Scientist: What surface does this minibinder cover on its target, a YaeQ family protein from Gammaproteobacteria?

The target is: MAIKATIYKATIQLSDMDRNYYQTLSLTIAQHPSETDRRMMVRILAYILNAEDNLQFTKGLSEDDEPEIWLKDYSDVIKLWVDLGQIDEKRIKKGCSRGQQMRLYSYGSSVDIWWSKIKNKLSAFSNLSVIKINEETCEQLVTLVDRTMELQCSIDSGQIWLGNNETTVHIEPEVLLEQGNH

The starting binder is: NEAKYMPLLPHLKGLGQQYLVKGEEEALKAAKQILKNYSLDEVEKFVKKNKDFFTDEQYDAMIKMIEILKKEQ

Colleague: Mostly beta strands. The binder's first two helices lie across target Gln13, Tyr22, Gln152, Ser154 and Trp161, and reach Met17 in a loop. The structures and all effects on binding come from computation, with nothing measured.

Scientist: With that as our baseline, what about swapping binder glutamate 2 to aspartate?

Colleague: Glu2, in helix 1, has no lasting target contact. The swap is predicted to be neutral. Asp2 has none either, so shortening this acid probably matters little.

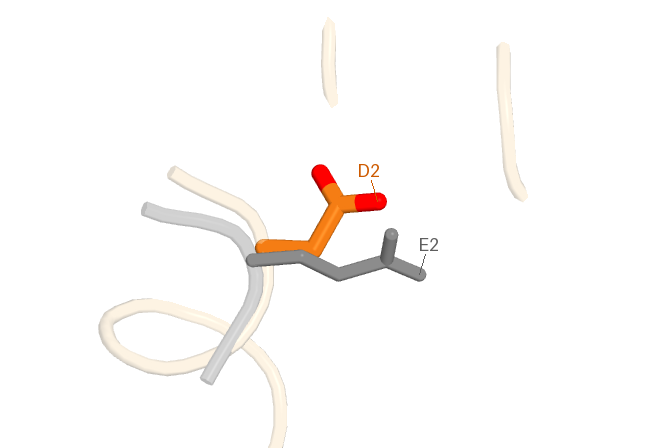
Glutamate 2 to aspartate, with the old side chain gray and the new orange; target residues, blue in close-ups, are too distant to appear. The close-ups each come from a single predicted structure, whose polar contacts are dashed; the description keeps to bonds found in a majority of the models.

Scientist: And proline 7 to histidine with glutamine 18 to isoleucine?

Colleague: In helix 1, Pro7 grazes target Thr168 and Gln18 rests against target Tyr22. The mutant ranks worse. His7 meets target Thr167 and Thr168, with a backbone hydrogen bond to the latter, while Ile18 stays on Tyr22. These contacts don't explain the decline.

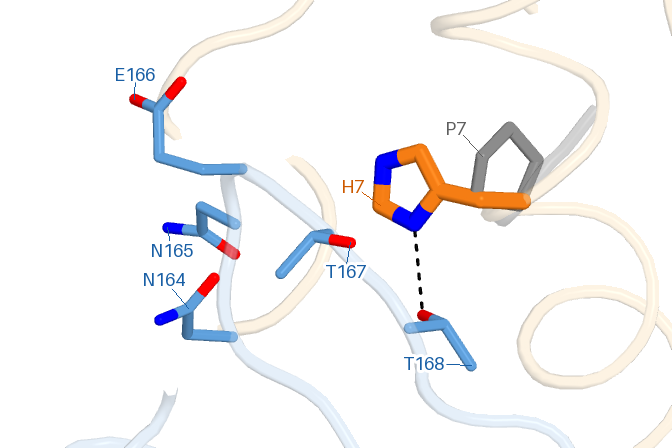
Proline 7 to histidine, near target Thr167 and Thr168.

Scientist: Leucine 15 to tyrosine, together with isoleucine 34 to methionine?

Colleague: Leu15 in helix 1 brushes target Ser15, and Ile34 in helix 2 lies against target Gln13 and Gln152. Predicted affinity falls. Tyr15 hydrogen-bonds to Gln13, Met34 keeps only Gln152, and binder Lys36 loses its salt bridge to target Glu150. This mutant alone can't apportion blame.

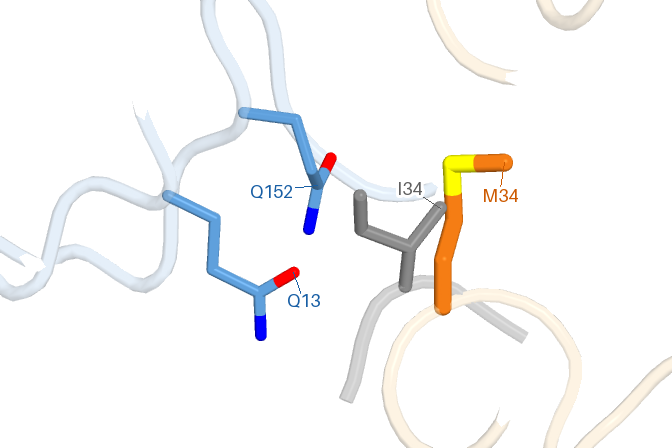
Isoleucine 34 to methionine, beside target Gln13 and Gln152.

Scientist: What does isoleucine 34 to histidine do to the packing on those glutamines?

Colleague: It is predicted to be strongly deleterious. His34 keeps Gln152 but leaves Gln13, and the Lys36 salt bridge disappears. A polar ring may fit poorly against the glutamines' hydrocarbon stems.

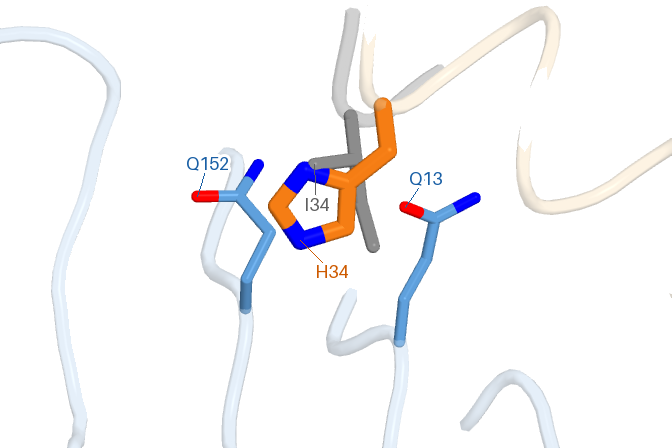
Isoleucine 34 to histidine, beside target Gln13 and Gln152.

Scientist: How about isoleucine 34 to glutamine plus lysine 36 to tyrosine?

Colleague: That replaces the helix 2 residues touching the target's glutamines and Glu150, and it ranks worse. Gln34 still meets both glutamines, but Tyr36 finds no stable partner. Either added polarity or the lost charge pair could be responsible.

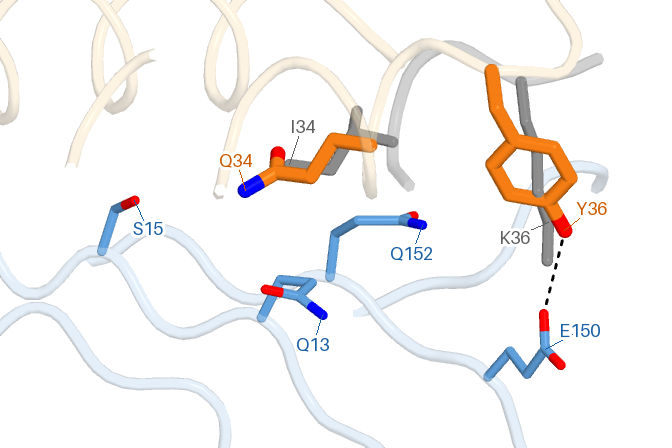
Isoleucine 34 to glutamine and lysine 36 to tyrosine, with target Gln13, Glu150 and Gln152.

Scientist: And isoleucine 34 to leucine, against the same glutamines?

Colleague: Predicted affinity holds about level. Leu34 touches only Gln152, while binder Ala30 gains a backbone hydrogen bond to Gln13. The Lys36 salt bridge goes here too, so its loss alone seems insufficient to explain the earlier declines. Staying nonpolar may matter more.

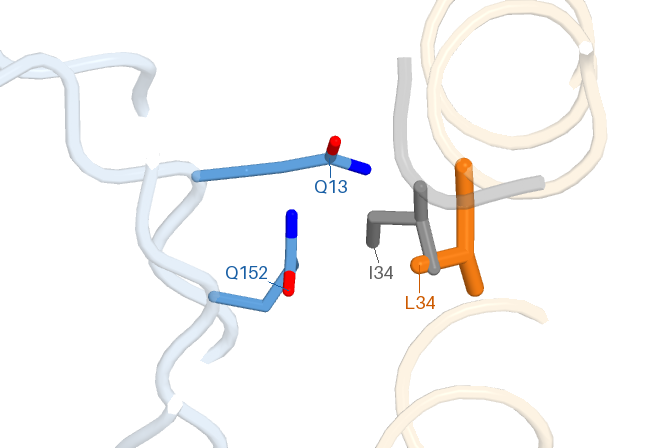
Isoleucine 34 to leucine, beside target Gln13 and Gln152.

Scientist: Isoleucine 34 to lysine, at that same contact?

Colleague: The mutant ranks far worse. Lys34 touches both glutamines and hydrogen-bonds to Gln152, but hydrogen bonds from binder Pro10 to target Ser154 and binder Lys22 to target Tyr22 vanish. Partly burying a charge probably costs more than the new bond repays.

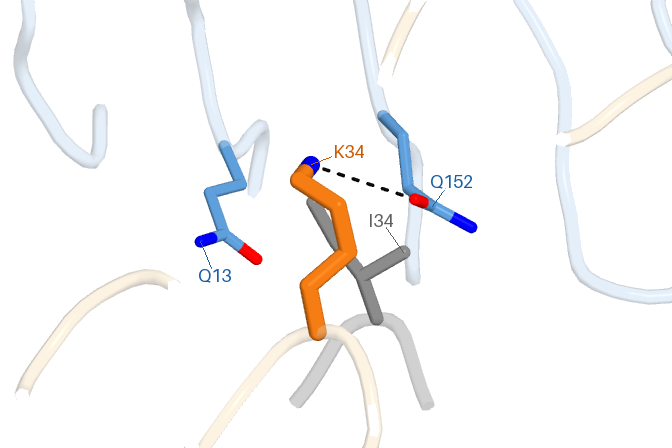
Isoleucine 34 to lysine, beside target Gln13 and Gln152.

Scientist: What if the only swap by the glutamines is isoleucine 34 to methionine, with nothing changed elsewhere?

Colleague: That is predicted to be neutral. Met34 lies against both and adds a backbone hydrogen bond to Gln13, and the result fits a preference for nonpolar chains. The decline when Met34 comes with Tyr15 therefore points to the tyrosine, alone or in combination. The starting design remains the baseline.

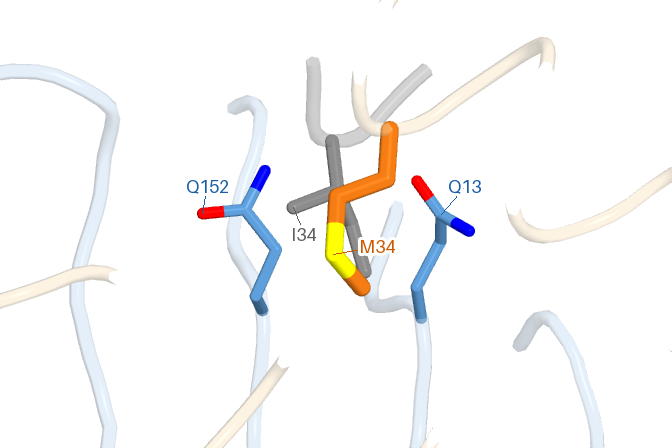
Isoleucine 34 to methionine alone, beside target Gln13 and Gln152.

Scientist: Glutamine 33 to valine with phenylalanine 53 to tyrosine?

Colleague: Gln33 in helix 2 leans on target Gln13, while Phe53 in helix 3 has no persistent target contact. Predicted affinity rises, making this the baseline. Val33 stays on Gln13, and Tyr53 just reaches target Trp161. Less polar packing at 33 might help, but neither swap can be credited separately.

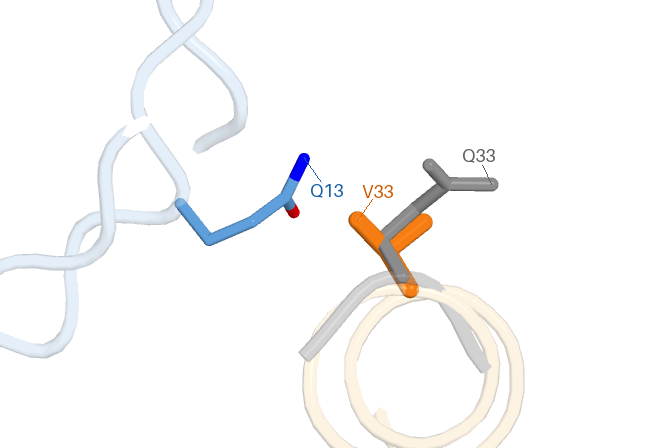
Glutamine 33 to valine, beside target Gln13.

Scientist: What about histidine 11 to phenylalanine?

Colleague: His11 in helix 1 sits against target Gln152, Cys153 and Trp161 and hydrogen-bonds to Ser154. The swap is predicted to be beneficial and joins the baseline. Phe11 gives up that bond, keeps the other contacts, and presses against target Ser154 and Thr168. A nonpolar aromatic ring probably covers this patch better.

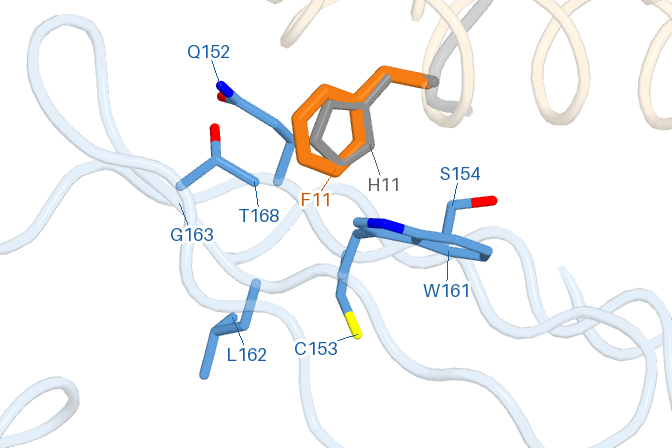
Histidine 11 to phenylalanine, among target Gln152, Cys153, Ser154, Trp161 and Thr168.

Scientist: Proline 7 to alanine?

Colleague: Pro7 only skims target Thr168. The mutant ranks about the same, and Ala7 skims it too, suggesting the proline ring contributes little.

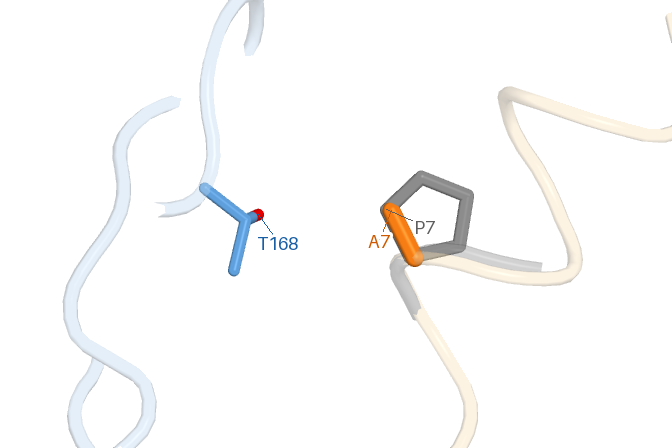
Proline 7 to alanine, near target Thr168.

Scientist: And lysine 22 to glutamine with glutamate 26 to asparagine?

Colleague: In this baseline, Lys22 in helix 1 rests on target Tyr22, and Glu26 in helix 2 has no regular target partner. The pair is predicted to be neutral. Gln22 keeps the packing and hydrogen-bonds to Tyr22's backbone, while Asn26 stays uninvolved. The new bond may merely replace one to water.

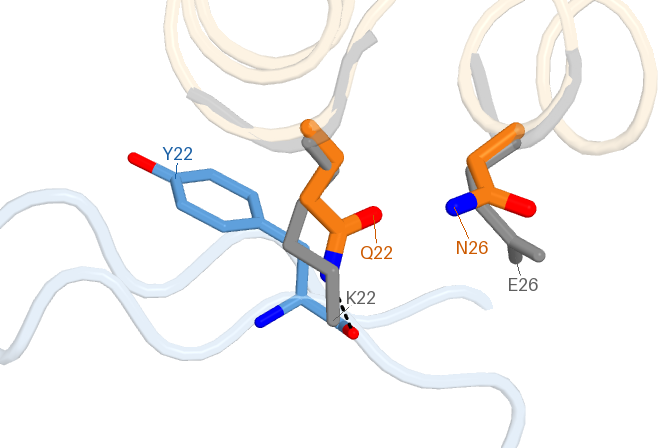
Lysine 22 to glutamine and glutamate 26 to asparagine, with target Tyr22.

Scientist: Glutamine 18 to serine?

Colleague: Gln18 also lies against target Tyr22. Predicted affinity is essentially unchanged. Ser18 keeps that contact and binder Gln17 joins in, perhaps compensating for the shorter side chain.

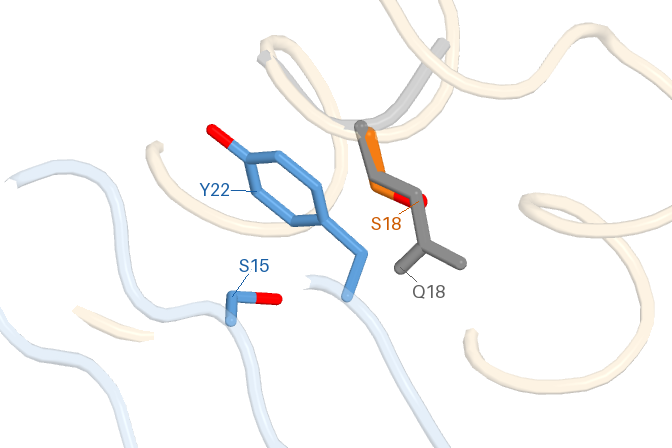
Glutamine 18 to serine, near target Ser15 and Tyr22.

Scientist: And phenylalanine 11 to leucine?

Colleague: Phe11 covers target Gln152, Cys153, Ser154, Trp161 and Thr168. Predicted affinity falls sharply. Leu11 no longer reaches Trp161 or Thr168, and the Lys36 salt bridge is lost. Being nonpolar seems insufficient without the ring's reach.

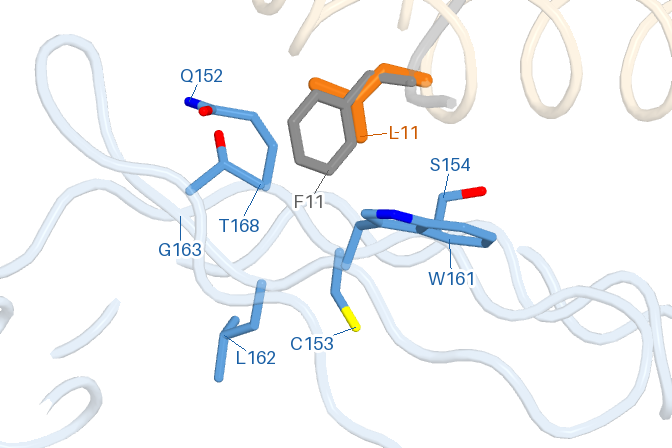
Phenylalanine 11 to leucine, among target Gln152, Cys153, Ser154, Trp161 and Thr168.

Scientist: How does alanine 30 to serine fare?

Colleague: Ala30 in helix 2 lightly touches target Gln13. The mutant ranks alongside the baseline. Ser30 hydrogen-bonds to Gln13, but the cost of shedding water may cancel any gain.

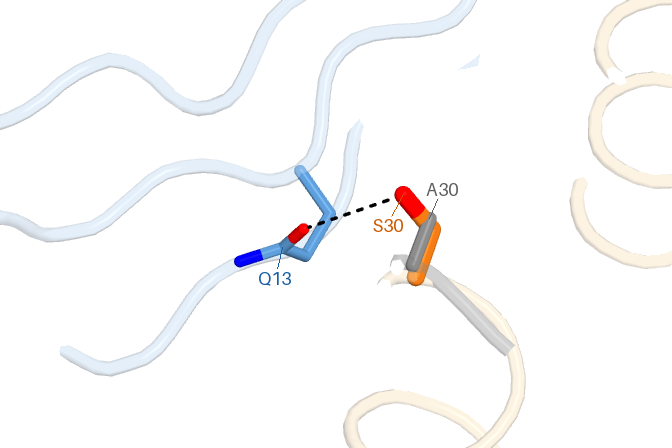
Alanine 30 to serine, beside target Gln13.

Scientist: Tyrosine 38 to glutamate?

Colleague: Tyr38, in a binder loop, grazes target Asn165. The swap is predicted to be neutral. Glu38 makes no lasting contact, so that touch appears dispensable.

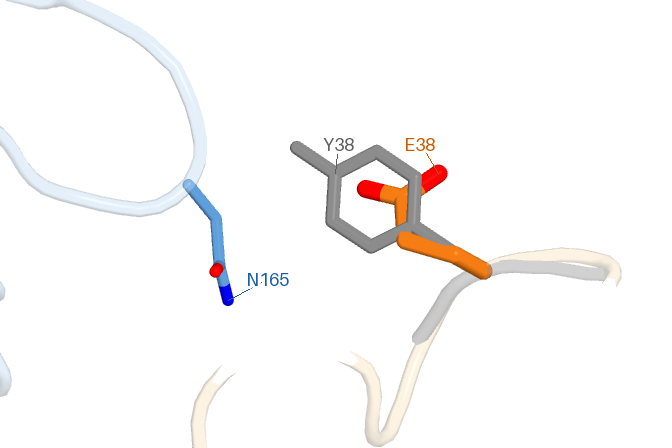
Tyrosine 38 to glutamate, near target Asn165.

Scientist: Which design comes out best?

Colleague: The one carrying Phe11, Val33 and Tyr53, which ranks better than the start and has a confidently predicted interface: NEAKYMPLLPFLKGLGQQYLVKGEEEALKAAKVILKNYSLDEVEKFVKKNKDYFTDEQYDAMIKMIEILKKEQ

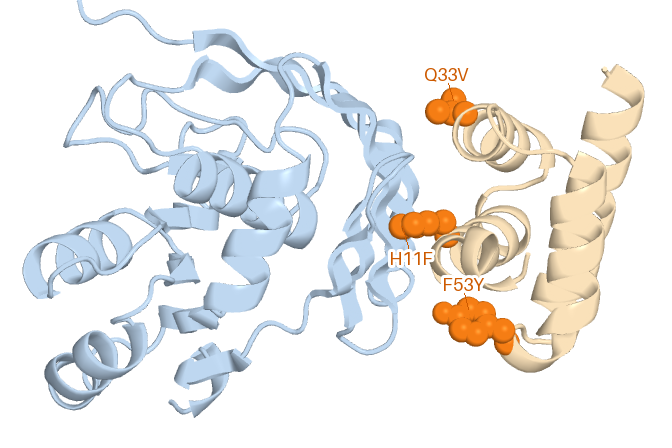
The final complex, target pale blue and binder pale orange, with side chains that differ from the start as orange spheres.

Scientist: So what does this target want?

Colleague: The predictions favor a nonpolar aromatic ring at binder position 11, reaching target Trp161 and Thr168, and a nonpolar chain at 34 by target Gln13 and Gln152, whether isoleucine, leucine or methionine. Binder Val33 and Tyr53 are favored as a pair. Around them, binder Pro10 makes a backbone hydrogen bond to target Ser154, binder Lys13 and Lys36 pair with target Asp156 and Glu150, and helix 1 covers target Met17 and Tyr22. The predictions argue against leucine at 11, histidine or lysine at 34, and assuming that an extra hydrogen bond brings a gain.